The N-terminal methionine of human Hikeshi, the nuclear import carrier for Hsp70, lay in the middle of the site, between a set of strands and a proline-containing loop. An 83-residue minibinder covered this surface with its first two helices. Every structure and outcome described here came from computational prediction, and none was measured.

Target sequence: MFGCLVAGRLVQTAAQQVAEDKFVFDLPDYESINHVVVFMLGTIPFPEGMGGSVYFSYPDSNGMPVWQLLGFVTNGKPSAIFKISGLKSGEGSQHPFGAMNIVRTPSVAQIGISVELLDSMAQQTPVGNAAVSSVDSFTQFTQKMLDNFYNFASSFAVSQAQMTPSPSEMFIPANVVLKWYENFQRRLAQNPLFW

Starting binder: SVLYLAEQVRQALQHVQQIYESAKKRLEQGDVEKALRTLQLAYKWAKLALESAQELGLTELIEEAQELIQQIEELMEKIRESQ

The predicted pose of the binder on its target:
């Protein structure tokens, strides 16, 4: 249902469900992260009249989680880019992740998604400077990039029976990611809107 | 690909199952209003997962979604009959 992307990292597509209406992605080494893309994978939409409030959580100096509202994703605006580099010492926001009061490893943050009524979301105010513009363009970019990478990488997969005793695992040759990255950069340089 | 999309539908049905079990727990605790709201959320997502499974021709996931929808509808009906 949801995806989380950080530049230079593998996309996360398996959010942890921490409540009936709440989902979480872990962000290890979050202090090195400047931006996070949060998006709908597109197969299962939000129920009618609902959307997702997106939060960033980091541990304070005592290891206690500080939650900040980054913004929203909806069926009409299914992806957003958030700048988090300036939020790692900011004030907390009012948030619905009360069950997430567990002390965390100092280098691990979280992205939280709370499924809520659109009317309730309209009353919330994100922290300043978290959202990046051009959401619709990034939705299309993220979907096409994810599909392009998955299809390219999948074409090089080998069966686990050829490499290990556990045949359910698949492997990707190390240069596949580099080939994809080089091809993508070249196409962007030729046409920044090819996506 | 179809395998990636099928996994998304499967994950959605797993989430719906967890929501359904949460609603049953709330009902056992006497939280009837919260149980009903939780079931209504589960129902909406189960219907959306069913629609996606049907569009993709995922017969086993269609059957799983239909069974889960029936369980949710039965529990909601029991709650309404007790009011």
């Amino acid at each position: 249902m949801f995806g989380c992307l950080v530049a230079g990292r593998l996309v996360q597509t398996a959010a942890q469900q921490v409540a009936e209406d709440k989902f979480v992605f872990d962000l290890p080494d979050y202090e090195s992260i400047n931006h996070v893309v949060v998006f709908m994978l597109g197969t299962i939409p939000f129920p009618e009249g609902m959307g997702g409030s997106v939060y960033f959580s980091y541990p304070d100096s005592n290891g206690m989680p500080v939650w900040q509202l980054l913004g929203f994703v909806t069926n009409g605006k299914p992806s957003a880019i958030f700048k988090i580099s300036g939020l790692k010492s900011g004030e907390g926001s009012q948030h619905p992740f009360g069950a997430m009061n567990i002390v965390r490893t100092p280098s691990v943050a979280q992205i939280g998604i709370s499924v809520e009524l659109l009317d309730s979301m309209a009353q919330q105010t994100p922290v300043g400077n978290a959202a990046v513009s051009s959401v619709d363009s990034f939705t299309q970019f993220t979907q096409k990039m994810l599909d392009n990478f998955y299809n390219f990488a999948s074409s090089f997969a080998v069966s686990q029976a050829q490499m290990t005793p556990s045949p359910s695992e698949m492997f990707i040759p190390a240069n596949v990611v580099l080939k994809w990255y080089e091809n993508f950069q070249r196409r962007l340089a030729q046409n920044p809107l090819f996506w | 690909s179809v395998l990636y999309l099928a996994e998304q539908v499967r994950q959605a049905l797993q989430h719906v199952q967890q929501i359904y079990e949460s609603a049953k727990k709330r009902l056992e605790q006497g939280d009837v209003e919260k149980a009903l709201r939780t079931l209504q959320l589960a129902y909406k997502w189960a219907k959306l997962a069913l629609e996606s499974a049907q569009e993709l021709g995922l017969t086993e996931l269609i059957e799983e979604a239909q069974e889960l929808i029936q369980q949710i509808e039965e529990l909601m009906e029991k709650i309404r009959e007790s009011q």

Each design was made from the parent, meaning the best design up to that point. The first carried Q18->H in helix 1, where the glutamine rested against target Q17. It ranked level with the parent. Histidine touched the same residue and apparently added nothing.

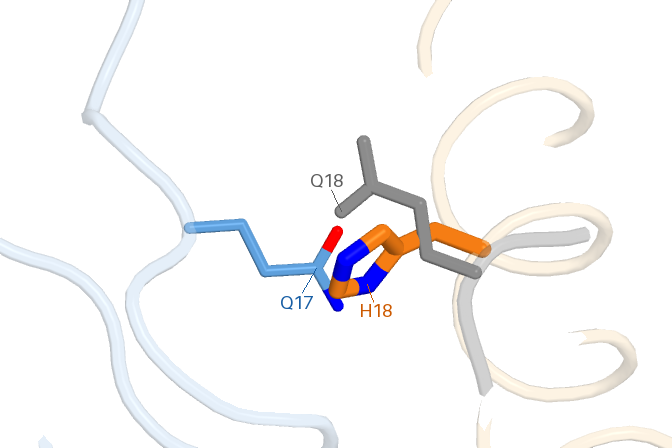
Q18->H beside target Q17, with the old side chain in gray, the new one in orange and the target in blue. In every panel, a dashed line is a polar contact in that particular model; the discussion ignores those that don't recur across predictions.

W45->M replaced the helix 2 tryptophan that sat among target M1, F23, P47 and V115. The mutation was computed to be strongly unfavorable. No reliable placement of the binder emerged, which suggested that a thin, flexible side chain could not stand in for the broad indole on this hydrophobic patch.

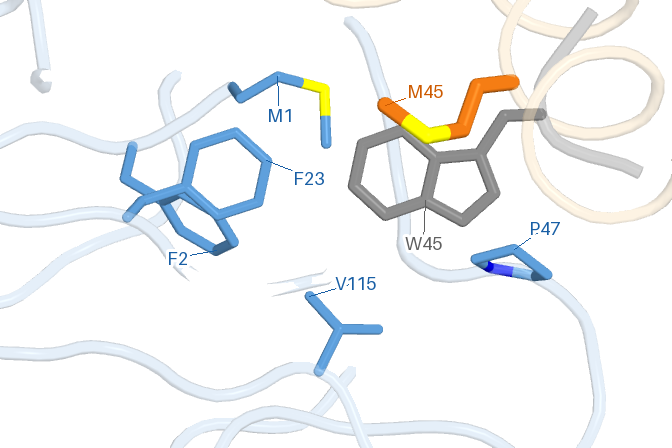
W45->M with target M1, F2, F23, P47 and V115.

Q18->V put a short, branched residue where glutamine met target Q17. The ranking was essentially unchanged. Valine also reached only Q17. The binder's N-terminus picked up target F171, I172 and A174 while its W45 left target F23, with no apparent net benefit.

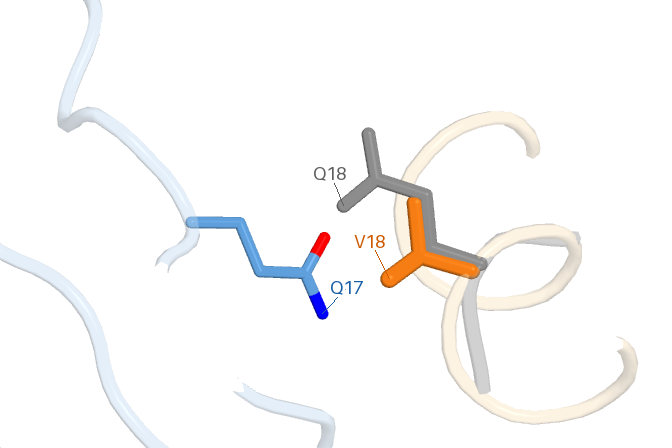
Q18->V near target Q17, with the old binder superimposed on the new pose.

Q18->Y offered a large aromatic ring in place of that same glutamine contact with target Q17. This design ranked much higher and became the parent. Tyrosine kept Q17 and extended across target A19 and E20, while binder W45 exchanged target F23 for I44 and F46. Reach was the likely advantage, since neither histidine nor valine had spanned the strand and the loop beyond it.

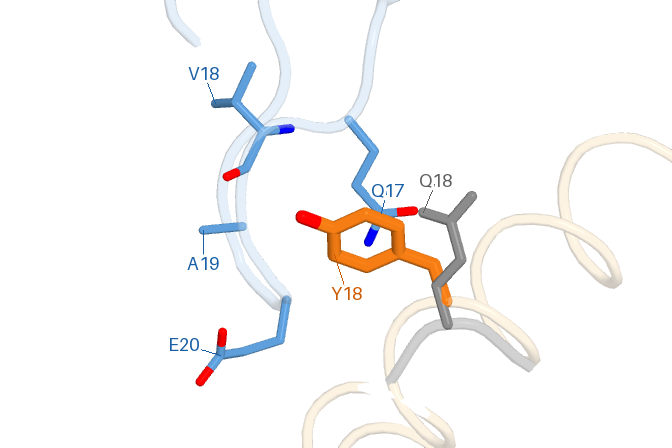
Q18->Y with target Q17, V18, A19 and E20.

Farther along helix 1, R26->Y replaced an arginine that formed a salt bridge with target E20. The mutation was computed to be about neutral, and the parent stayed. Tyrosine lay against E20 and hydrogen-bonded to it, perhaps making up for the missing charge pair.

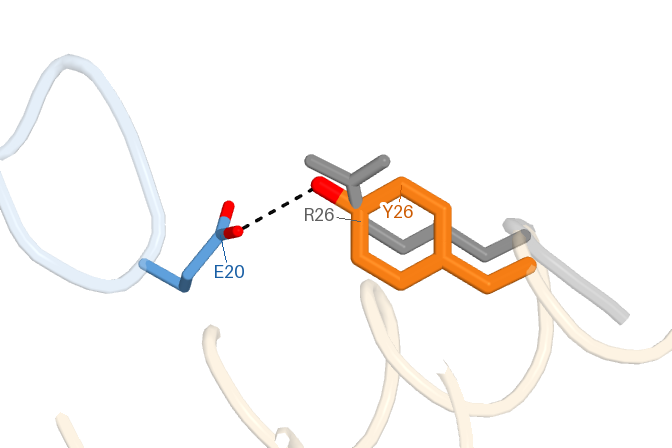
R26->Y beside target E20.

Y18->I exchanged the ring covering target Q17, A19 and E20 for a branched aliphatic group. It ranked far lower. Isoleucine touched only Q17. In the shifted pose, binder L3 met target S168 and E169, and binder Q8 moved its hydrogen bond from target T43 to the M1 backbone. As with valine, hydrophobicity without reach seemed insufficient.

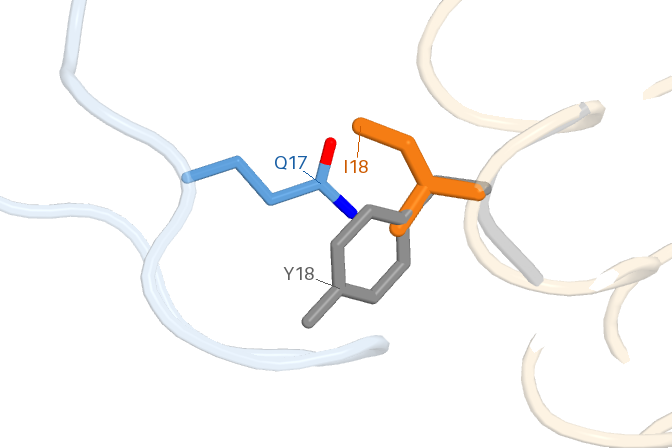
Y18->I near target Q17, with the old binder overlaid on the new pose.

H15->Y enlarged a helix 1 residue that contacted target M1, Q17 and F23 and hydrogen-bonded to Q17. Computed to be strongly favorable, it joined Y18 in the parent. Tyrosine retained those neighbors, reached the backbone of target A15 with a hydrogen bond, and engaged Q17 through its own backbone. Binder Q11 gained hydrogen bonds to the backbone of target M1 and T13, and binder W45 returned from target I44 and F46 to F23. The longer ring probably helped by adding polar anchoring while preserving the packing.

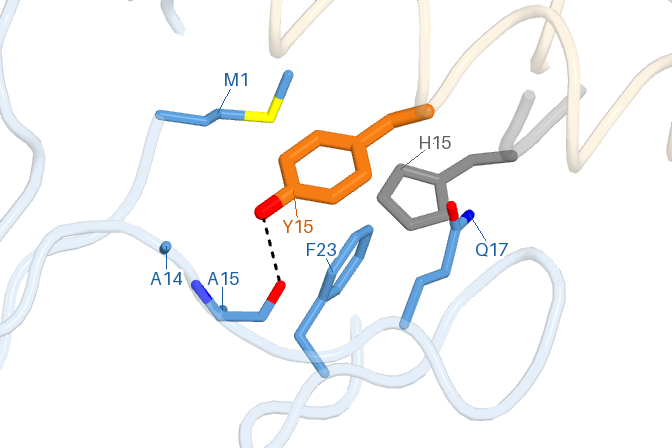
H15->Y among target M1, A14, A15, Q17 and F23.

R26->K/T38->S/W45->I altered the arginine and threonine that met target E20, along with the tryptophan, which now also hydrogen-bonded to the backbone of target P45. The design ranked lower. Lysine kept the salt bridge and serine hydrogen-bonded to E20, but isoleucine only grazed target P47. Binder Y15 also lost target M1 and its backbone bond to Q17. The vacated hydrophobic patch was the likeliest cause, although the mutations were not separated.

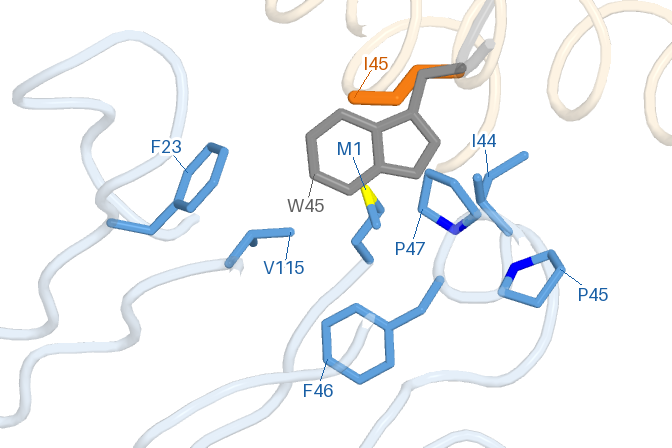
W45->I with target M1, F23, I44, P45, F46, P47 and V115.

In Q11->I/T38->S/W45->M, the outgoing residues had contacted the target's M1 and T13 backbone, E20 and the hydrophobic patch, respectively. The combination was computed to be highly unfavorable. The binder could not be placed with confidence. W45->M had done this alone in an earlier parent and may have sufficed here, leaving the other mutations' effects unknown.

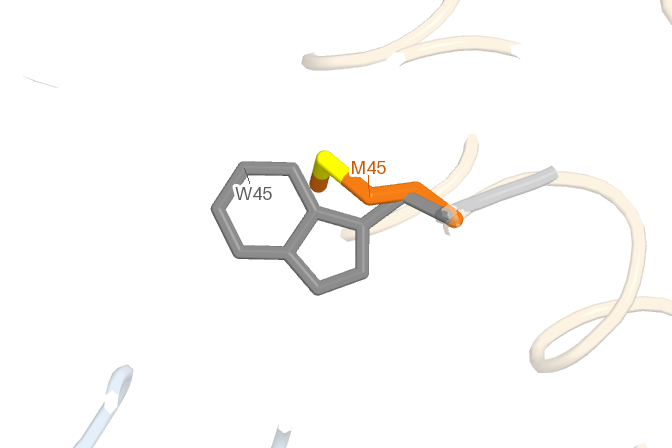
W45->M, with the old binder superimposed on the new pose and no target residue near enough to draw.

Y15->S/I19->N/T38->I changed the tyrosine against target M1, Q17 and F23, plus two residues leaning on target E20. It ranked below the parent. Serine hydrogen-bonded to Q17 but gave up the ring's packing, asparagine bonded to Q17 and the E20 backbone, and isoleucine stayed against E20. Binder Q11 lost its hold on the target backbone. The new polar contacts apparently did not repay these losses, though no single mutation could be blamed.

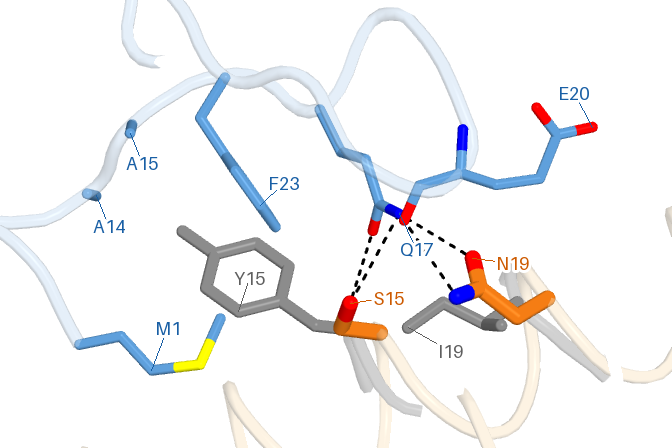
Y15->S and I19->N with target M1, A14, A15, Q17, E20 and F23.

Q8->H/T38->A/S52->R involved both helices. The glutamine had touched target L41 and T43, the threonine had met target E20, and the serine had hydrogen-bonded to the T43 backbone. This design ranked higher, and all three mutations were carried forward. Histidine kept its neighbors and hydrogen-bonded to T43, while alanine still touched E20, now joined by binder S22. Arginine preserved the backbone bond and laid its long chain along target T43 and I44. Fuller coverage of that loop plausibly outweighed binder Y18 losing E20 and binder L48 losing target P47, but the credit belonged to the set.

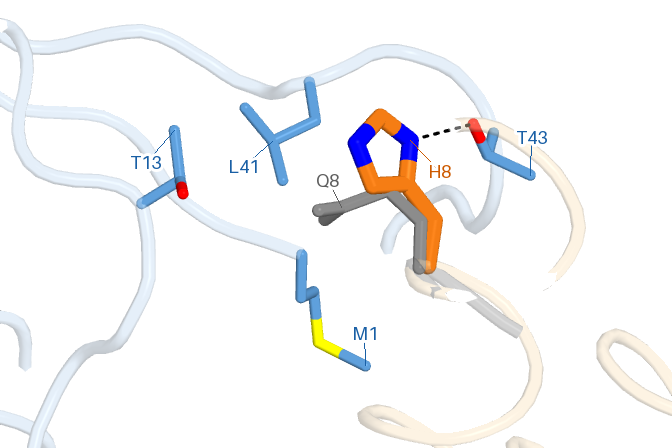
Q8->H with target M1, T13, L41 and T43.

H8->L/R26->N/L41->F replaced the histidine bonded to target T43, the arginine paired with target E20, and the helix 2 leucine against target D21 and M50. The result ranked much lower. Binder L8 kept the packing without the hydrogen bond, and N26 made a hydrogen bond in place of the salt bridge. Phenylalanine spread onto target P47 and V115, while binder W45 lost V115 and met target F2. Poorer polar anchoring, crowding of the tryptophan, or both could have been responsible.

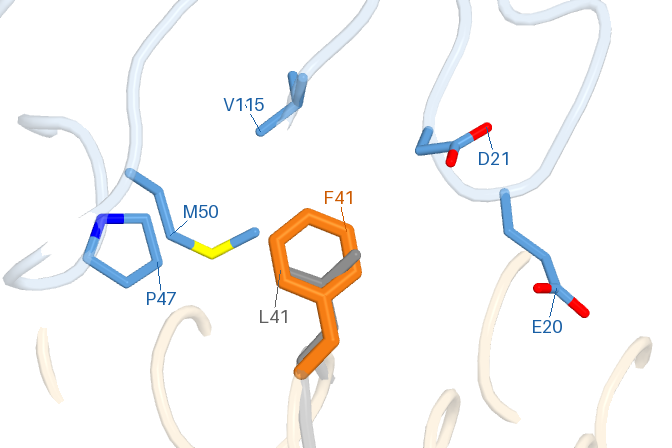
Binder L41->F with target E20, D21, P47, M50 and V115, the old binder overlaid on the new pose.

V9->N/W45->D/R52->T changed a valine at the fringe of target T43 and I44, the tryptophan on the hydrophobic patch, and the arginine lying along T43 and I44. It was computed to be very unfavorable. There was no trustworthy pose to inspect. A carboxylate would be expected to suit the nonpolar patch poorly, although the other mutations may have contributed.

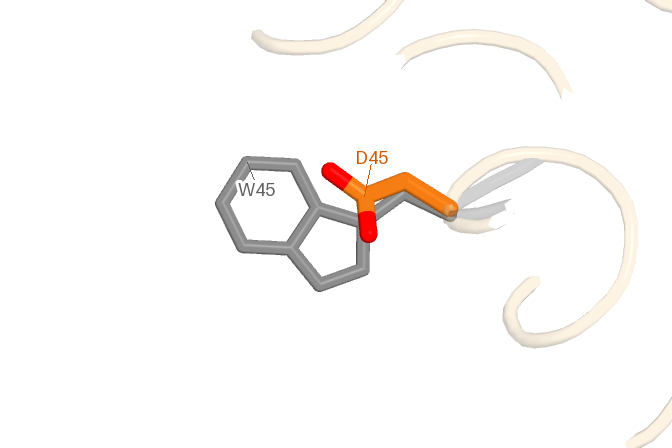
W45->D, with the old binder laid over the new pose and no target residue within drawing range.

Y18->L/I19->K/W45->L substituted the tyrosine on target Q17 and A19, the isoleucine on target E20, and the tryptophan among target M1, F23, P47 and V115. This design ranked far below the parent. Its pose was too uncertain to assign contacts, but the result agreed with the earlier losses on removing either aromatic ring alone.

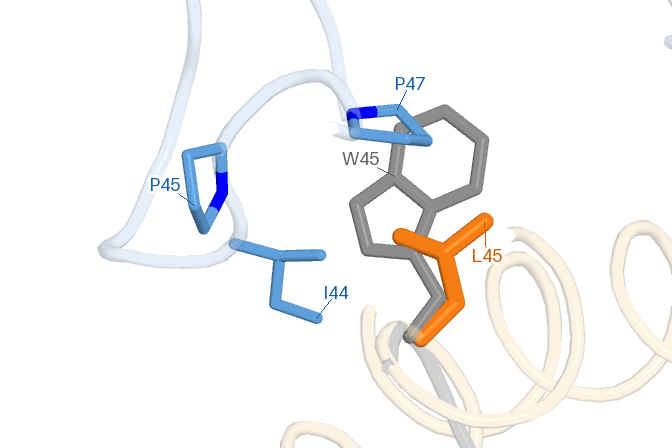
W45->L near target I44, P45 and P47, with the old binder superimposed on the new pose.

The best design overall carried Q8->H/H15->Y/Q18->Y/T38->A/S52->R. It ranked far higher than the start and had a confidently predicted interface.

Final binder: SVLYLAEHVRQALQYVQYIYESAKKRLEQGDVEKALRALQLAYKWAKLALERAQELGLTELIEEAQELIQQIEELMEKIRESQ

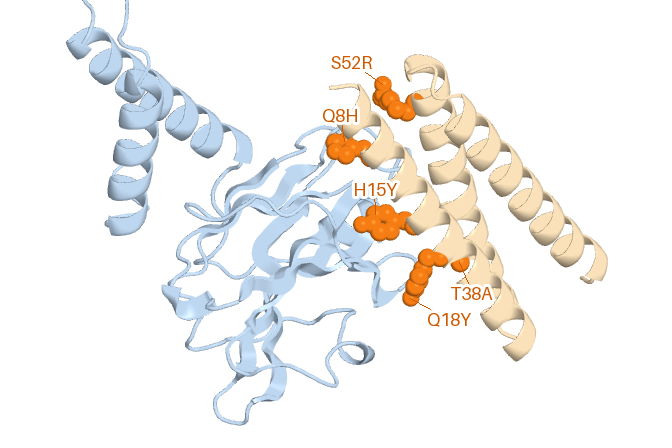
The final complex, with the target in pale blue, the binder in pale orange and the side chains that differ from the start as orange spheres.

Against Hikeshi, the predictions favored an interface built on three large aromatic binder residues. Tryptophan at 45 covered target M1, F23, P47 and V115. Tyrosine at 15 combined packing with a hydrogen bond to the target backbone, and tyrosine at 18 reached along target Q17 and A19. With less certainty, because they arrived together, the predictions also favored histidine at binder position 8 and arginine at 52 against the target's T43 loop, with a small residue acceptable at 38. Opposite target E20, either arginine or tyrosine served at binder position 26.

The clearest things to avoid were replacing binder W45, since every design that did so ranked lower, and shortening binder Y18. Combinations that removed the ring at binder position 15, or enlarged 41 while trimming polar contacts at 8 and 26, were also predicted to be unfavorable.